# Tuning a nanobody against a Kribbella plasmid stabilization protein

The target was a plasmid stabilization protein from Kribbella, possibly just one domain of it. The binding site combined two helical stretches, one with an acidic patch and one rich in alanine, with a loop at the N-terminus.

Target sequence: MAWGEKKPPRAVRKAEAKLDAAERRRDDTADNGREMRQQMRGTSQIHQTIRSGNAANRSAAKGVKRAERDYNNAVKKAAEKAAKKGRG

Starting nanobody: QVQLQESGGGLVQAGGSLRLSCAASGNINSFNPMGWYRQAPGKEREFVAGIALESLTSYADSVKGRFTISRDNAKNTVYLQMNSLKPEDTAVYYCAVARRLLSLLRGEYAYWGQGTQVTVSS

Folding the sequences together gives this model.
Amino acid sequence: MAWGEKKPPRAVRKAEAKLDAAERRRDDTADNGREMRQQMRGTSQIHQTIRSGNAANRSAAKGVKRAERDYNNAVKKAAEKAAKKGRG
Amino acid sequence: QVQLQESGGGLVQAGGSLRLSCAASGNINSFNPMGWYRQAPGKEREFVAGIALESLTSYADSVKGRFTISRDNAKNTVYLQMNSLKPEDTAVYYCAVARRLLSLLRGEYAYWGQGTQVTVSS
């Protein structure tokens, strides 16, 4: 039944978990920003609310980009190691 | 959106060989792992082989030594060379791509092709 040890290398798994977390934070940030704009619609605070939400979304997007780079680097290192072993 | 097109399936005698191909298009890059699953009638879909970049590979125990996965990253195309085929290899073979290696290995959050039939006669 078991596929044997079919796990990706540990560094890849750790980077994947961080990327998943960063994507969840990005999505949560967007949801929160949308909720705050709805709540502040028609108030004097609406423009600051939009600016704060946009800044938070930009920050979260940068976090996802960093986590994606780290994931890609982990995969690249694992592939380079695998290529060396395959050549002996 | 990712589109997957399998080809290369068919009927072959036991002991024979087939080479499957799967071309991916859309929002995909070489860090997105690709691979093959298969499903025989009345059975659950099972992992066959996966690859990230051109060298990070994984195989199901039942196909190790007989099947080889390879990838041309410039074409976003994955290949499955199937040698020493057995009647037990008879199944619909599905190409898959995922954003993450673990997702591909678990068959979660993946894009799937329509499948190509492989039939191995005794």
């Amino acid at each position: 039944m078991a596929w044997g040890e079919k796990k990706p290398p540990r560094a890849v798994r750790k980077a994947e978990a961080k990327l998943d977390a960063a994507e969840r934070r990005r999505d949560d940030t967007a949801d929160n920003g949308r909720e705050m704009r709805q709540q502040m619609r028609g108030t004097s605070q609406i423009h600051q609310t939009i600016r704060s939400g946009n800044a938070a979304n930009r920050s979260a997007a940068k976090g996802v980009k960093r986590a994606e780079r780290d994931y890609n680097n982990a995969v690249k290192k694992a592939a380079e190691k695998a290529a060396k072993k395959g050549r002996g | 959106q990712v589109q997957l097109q399998e080809s290369g399936g068919g009927l072959v005698q036991a002991g024979g060989s087939l080479r499957l191909s799967c071309a991916a298009s859309g929002n995909i890059n070489s860090f997105n792992p690709m691979g093959w699953y298969r499903q025989a009638p009345g059975k659950e879909r099972e992992f066959v082989a996966g690859i990230a970049l051109e060298s990070l590979t994984s195989y199901a125990d039942s196909v190790k030594g007989r099947f080889t996965i390879s990838r041309d990253n410039a074409k976003n195309t994955v290949y499955l060379q199937m040698n020493s085929l057995k009647p037990e290899d008879t199944a619909v073979y599905y190409c898959a791509v995922a954003r993450r290696l673990l997702s591909l290995l678990r068959g979660e959050y993946a894009y799937w092709g329509q499948g190509t039939q492989v039939t191995v006669s005794s």

Residues are numbered sequentially along each chain, with no antibody scheme. Each round was compared with the baseline, meaning the best design up to that point. All structures and binding effects here were computed, so however reasonable they look, none is a measurement.

## Round 1: R100K

The nanobody's R100, in CDR3, lay against the target's E16 and L19 and formed salt bridges with D20 and E23. The predicted effect of lysine was positive, and R100K entered the baseline.

K100 kept those contacts and also reached the target's Y71, while the binder's S58 and L101 settled against the target's W3. Lysine probably supplied the charge the acidic patch needed with a slimmer tip that fitted more easily.

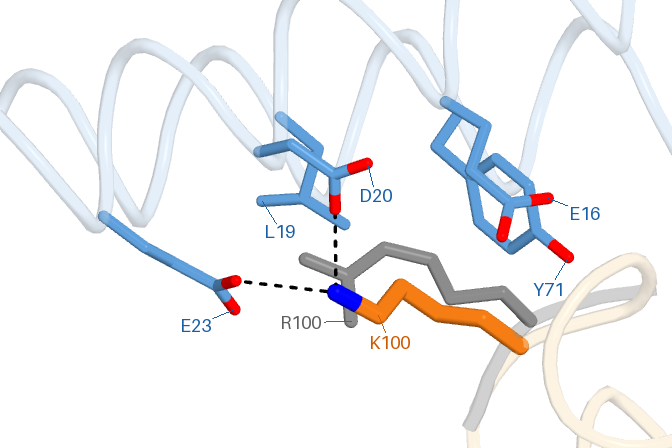
R100K beside the target's E16, L19, D20, E23 and Y71, with the old side chain gray, the new one orange and target residues blue. Dashes in these pictures mark polar contacts in a single prediction; some don't hold up in repeat predictions, and the text doesn't count them.

## Round 2: L101W and L102R

Both CDR3 leucines touched the target's P8. L101 also met W3 and made a backbone hydrogen bond to Y71, while L102 both rested on E16 and bonded to it through the backbone. The pair had a negative predicted effect and was dropped.

W101 gained a backbone bond to the target's E16 but lost W3. R102 kept only its backbone bond, and K100 left the target's Y71. Lost nonpolar packing was a plausible cause, though either substitution could have been responsible.

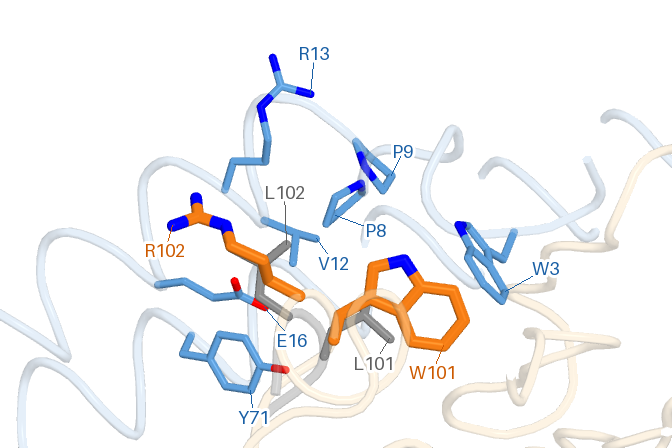
L101W and L102R near the target's W3, P8, E16 and Y71.

## Round 3: F31Y and S103R

F31, in CDR1, rested on the target's N72 and V75, and S103, in CDR3, only grazed E16. Together the substitutions had a positive predicted effect, and both were kept.

Y31 made the same contacts as phenylalanine. R103 added a backbone hydrogen bond to the target's E16 and a salt bridge with D20, although the binder's R99 lost its bridge to E23. The added charge beside the acidic patch was the likelier explanation, but it was not tested alone.

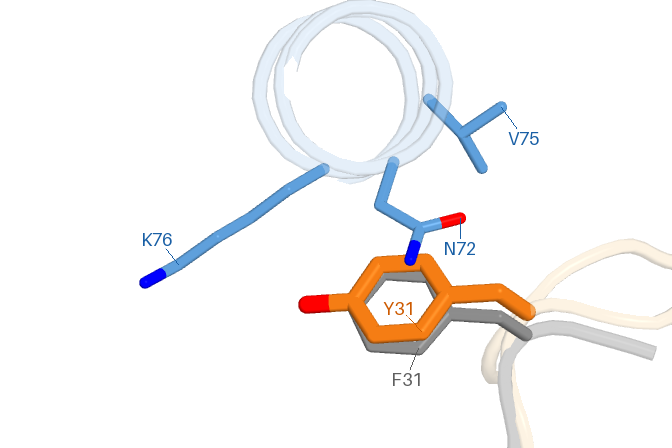
F31Y beside the target's N72, V75 and K76.

## Round 4: L101V

L101 now nestled against the target's W3, P8 and V12, with backbone hydrogen bonds to E16 and Y71. Valine's predicted effect was strongly negative, so leucine stayed.

The variant could not be placed reliably on the target, leaving no contacts to interpret. Valine is nonpolar but one carbon shorter, and may have been too small to fill the space.

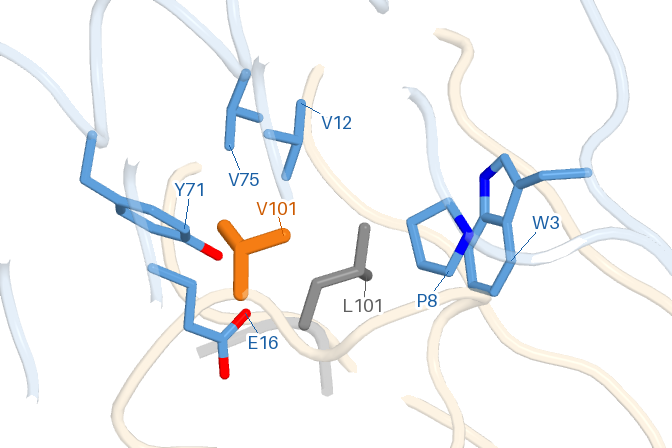
L101V laid onto the earlier design's pose, near the target's W3, P8, V12 and Y71.

## Round 5: T57I and L105I

T57, in CDR2, shared a backbone-to-backbone hydrogen bond with the target's W3, and L105, in CDR3, touched W3 and P8. The predicted effect was neutral, and the baseline stood.

I57 had no lasting target contact, while I105 kept both of leucine's partners. This suggested that the backbone bond was dispensable and that a similarly sized aliphatic residue could serve at 105.

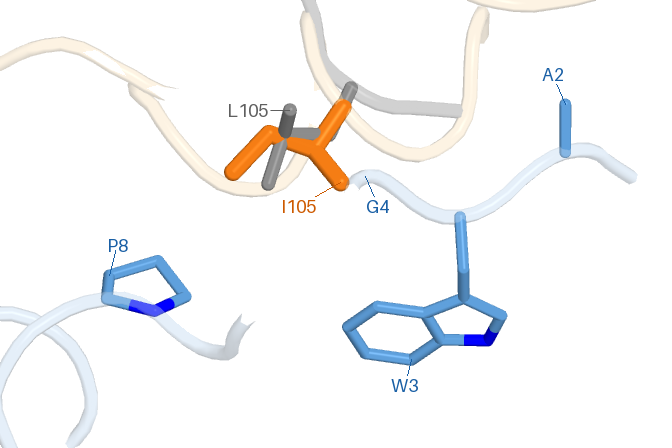
L105I near the target's W3 and P8.

## Round 6: S30I and Y109N

Neither S30 in CDR1 nor Y109 in CDR3 touched the target consistently. The predicted effect of replacing both was positive, and the pair joined the baseline.

The new residues made no stable contact either. Elsewhere, the binder's R106 gained the target's W3, L56 and T57 lost it, and Y31 lost V75. These contacts did not explain the gain, which may have come indirectly through loop shape.

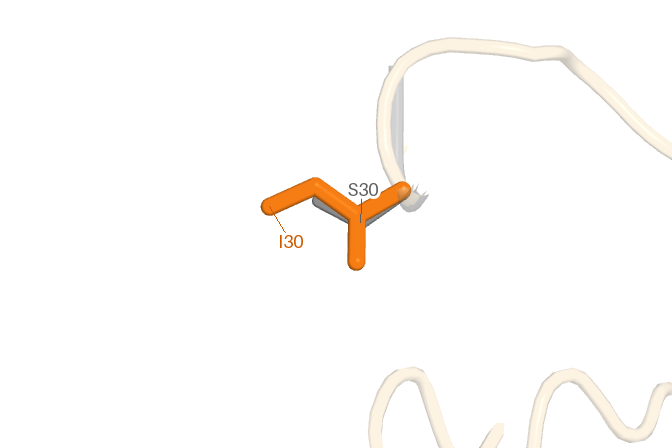
S30I, with no target residue close enough to be drawn.

## Round 7: S55R and E108D

S55, in CDR2, hydrogen-bonded to the backbone of the target's A79 and sat against A83. E108, in CDR3, had no regular partner. This combination was strongly negative in the prediction and was discarded.

R55 kept the target's A83 but lost the hydrogen bond, D108 remained out of contact, and the nanobody shifted. A long arginine may have fitted poorly where serine had tucked close to the helix, though a contribution from E108D could not be excluded.

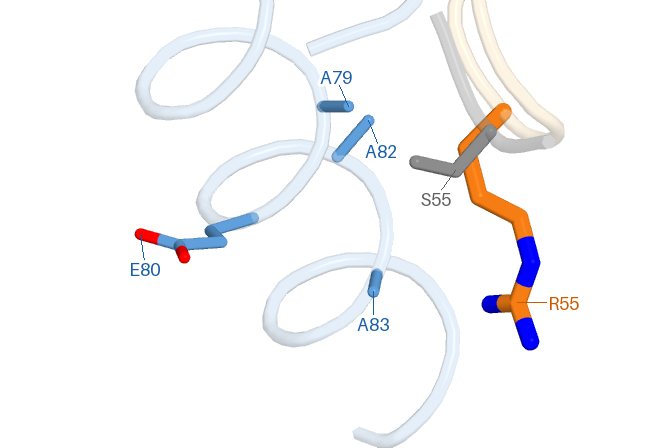
S55R beside the target's A79, E80, A82 and A83.

## Round 8: S55I

Here S55, with its bond to the target's A79 and contact with A83, was replaced alone. Isoleucine had a large negative predicted effect, and serine was retained.

I55 touched both alanines, but its side chain could not hydrogen-bond. The pose moved, and the binder's L56 left the target's P9. New contacts with the target's W3 did not compensate. As with arginine, the likely problem was extra bulk combined with loss of the hydroxyl.

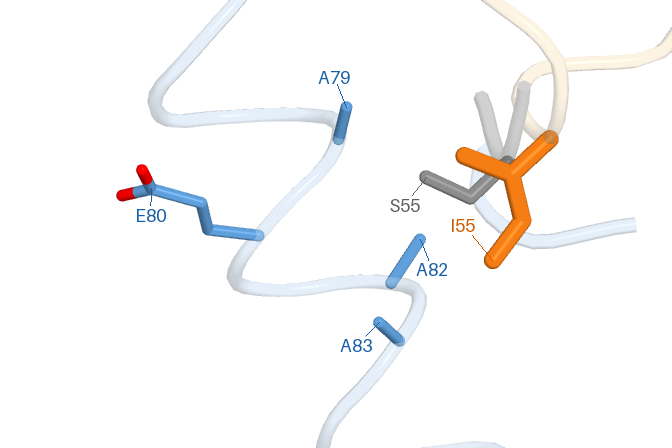
S55I beside the target's A79, E80, A82 and A83.

## Round 9: L56I and L105F

L56, in CDR2, spanned the target's P9, A78 and A79, while L105 rested on P8. The predicted effect was again strongly negative, and neither substitution was adopted.

In a shifted pose, I56 kept the alanines but traded the target's P9 for W3, and F105 traded P8 for W3. Both residues were still hydrophobic, so shape and the lost proline contacts were the probable issue. Their separate shares remained unknown.

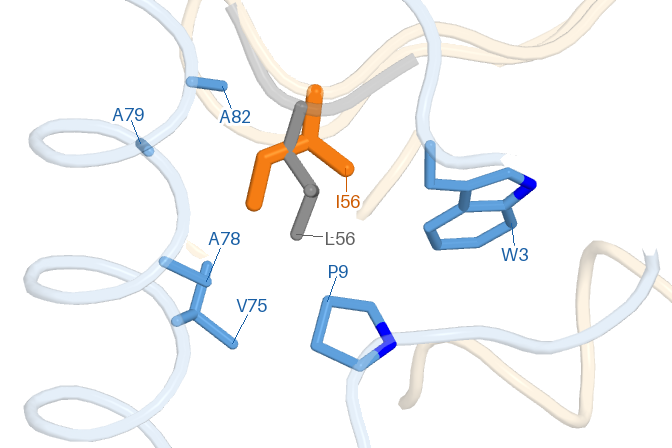
L56I near the target's W3, P9, A78 and A79.

## Round 10: L101I

In this baseline, L101 contacted the target's P8 and V12 and bonded through its backbone to E16 and Y71. Isoleucine made essentially no predicted difference and was not carried forward.

I101 preserved those backbone bonds and lay against the target's W3, P8 and V75. Isoleucine branches at the beta carbon like valine but is as large as leucine, so valine's trouble was more likely size than branching.

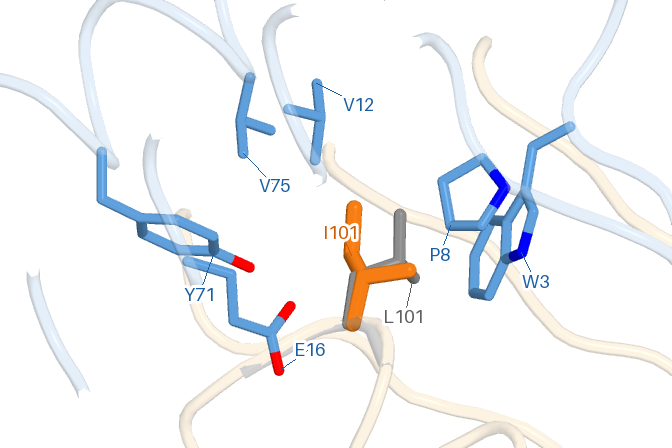
L101I among the target's W3, P8, V12, E16, Y71 and V75.

## Round 11: E108M

The binder's E108 had no persistent contact with the target. With methionine the predicted effect was neutral, leaving the baseline unchanged.

M108 found no partner either, so the charge here seemed unimportant. That pointed further toward S55R as the trouble in round 7.

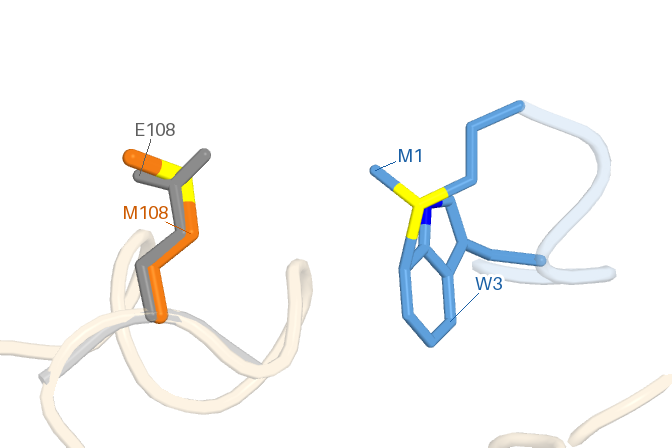
E108M near the target's M1 and W3.

## Round 12: L101A and R106K

L101 held the target's P8 and V12 and made its backbone bonds to E16 and Y71. R106, also in CDR3, leaned on W3. The pair was rejected after a strongly negative predicted effect.

No dependable binding arrangement emerged. Alanine is smaller still than valine, so an underfilled space at 101 was a reasonable explanation, although R106K was not tested separately.

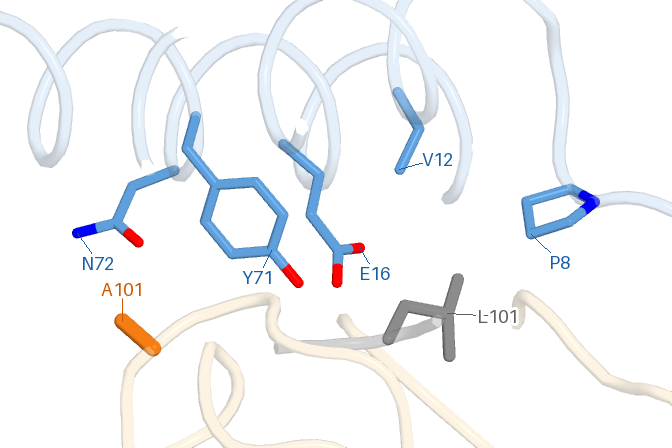
L101A laid onto the earlier design's pose, near the target's P8, V12, E16 and Y71.

## Round 13: Y31F and R106S

The binder's Y31 touched the target's N72, and R106 touched W3. Changing both was about neutral in the prediction, so the baseline was kept.

F31 retained the target's N72, while S106 lost contact. The pose shifted, bringing the binder's L56, S58 and L101 onto the target's W3 and breaking R103's backbone bond to E16. Neither the tyrosine hydroxyl nor the arginine at 106 appeared essential, unless their effects cancelled.

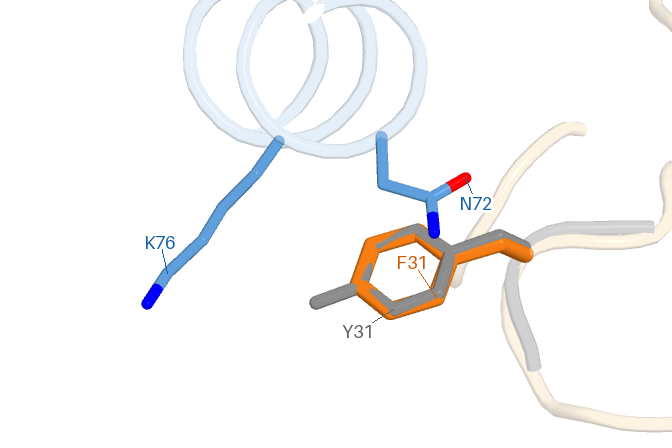
Y31F beside the target's N72 and K76.

## Round 14: K100S and R106Q

K100 lay along the target's E16, L19 and Y71 and paired with D20 and E23, while R106 rested on W3. The predicted effect was negative by a wide margin, and both substitutions were dropped.

S100 hydrogen-bonded to the target's E16 and still touched Y71, but lost L19 and the salt bridges. Q106 had no stable partner. The nanobody moved, and L101 and R103 lost their backbone bonds to the target's E16. Since serine had been tolerated at 106, losing the long, charged lysine was the likelier cause.

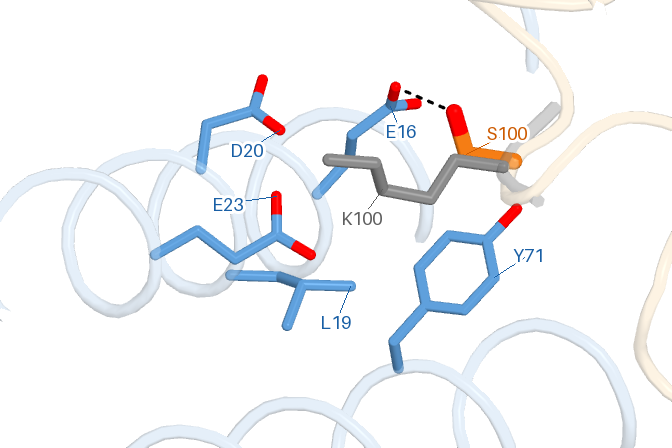
K100S beside the target's E16, L19, D20, E23 and Y71.

## Round 15: S58D and R106I

S58, in CDR2, only brushed the target's K6, and R106 lay on W3. A negative predicted effect kept this pair out of the baseline.

D58 pressed against the target's K6 without forming a salt bridge, and I106 hardly reached W3. The contacts gave no clear explanation, though both substitutions made the binder's net charge more negative near a site with an acidic patch.

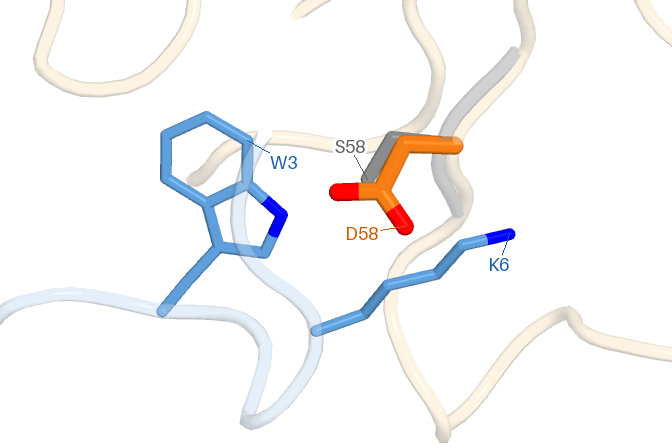
S58D near the target's W3 and K6.

## Round 16: K100E and R103N

K100 formed salt bridges with the target's D20 and E23 and touched E16, L19 and Y71. R103 paired with D20 and made a backbone bond to E16. Replacing them had a strongly negative predicted effect, so both stayed.

The variant gave no trustworthy pose. One positive charge had been reversed and the other removed, probably turning attraction to the acidic patch into repulsion.

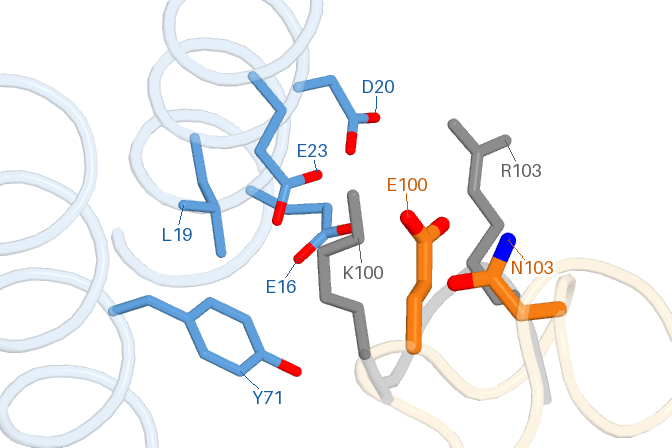
K100E and R103N near the target's E16, L19, D20, E23 and Y71.

## Round 17: S58N

S58 had only its glancing contact with the target's K6. The predicted effect of asparagine was neutral, and it was not adopted.

N58 hydrogen-bonded to the backbone of the target's K6, while the binder's R106 lost W3. The new bond brought no net benefit, perhaps because it merely replaced one with water.

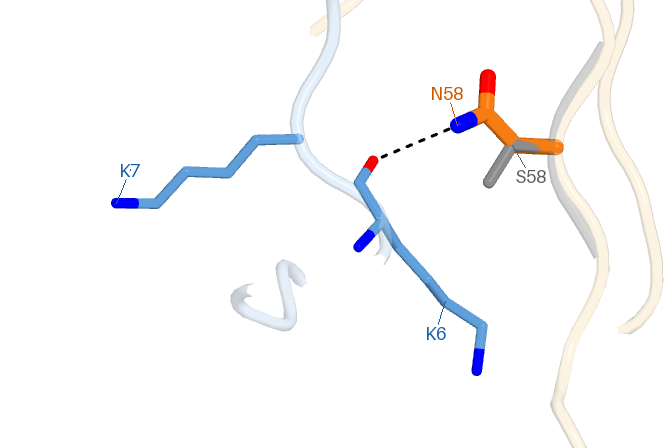
S58N beside the target's K6 and K7.

## What this target wants from a binder

The best design was the baseline from round 6, carrying S30I, F31Y, R100K, S103R and Y109N. It was predicted to be far better than the start, with moderate confidence in the modelled interface.

Final nanobody: QVQLQESGGGLVQAGGSLRLSCAASGNINIYNPMGWYRQAPGKEREFVAGIALESLTSYADSVKGRFTISRDNAKNTVYLQMNSLKPEDTAVYYCAVARKLLRLLRGENAYWGQGTQVTVSS

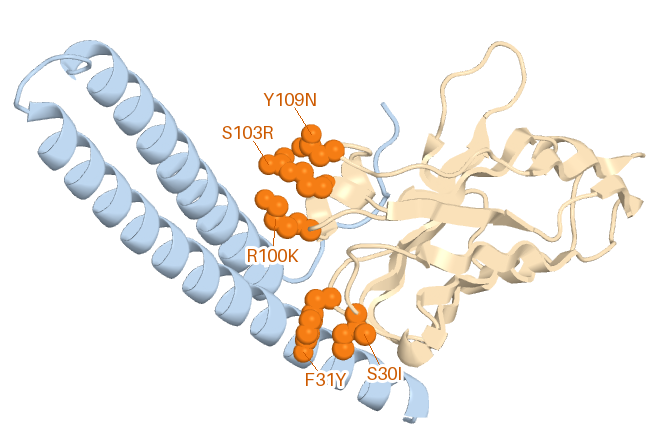
The whole final complex, with the target pale blue, the binder pale orange and side chains that differ from the start as orange spheres.

The predictions favored long, positively charged CDR3 side chains facing the target's E16, D20 and E23. Lysine was preferred to arginine at binder position 100, with arginine at 103 as likely support. Beside them, position 101 needed a leucine-sized aliphatic residue against the target's P8, with its backbone bonded to E16 and Y71.

In CDR2, the predictions favored the small, hydrogen-bonding S55 against the target's A79. They also supported keeping the binder's L56, L102 and L105 on the target's P8 and P9 region, though those were only changed in pairs. Either phenylalanine or tyrosine served at 31, position 108 accepted methionine, and individual contacts with the target's W3 were a poor guide to the outcome.

The changes to avoid, by these predictions, were shrinking 101, putting bulk at 55, and removing or reversing the positive charge that faced the acidic patch.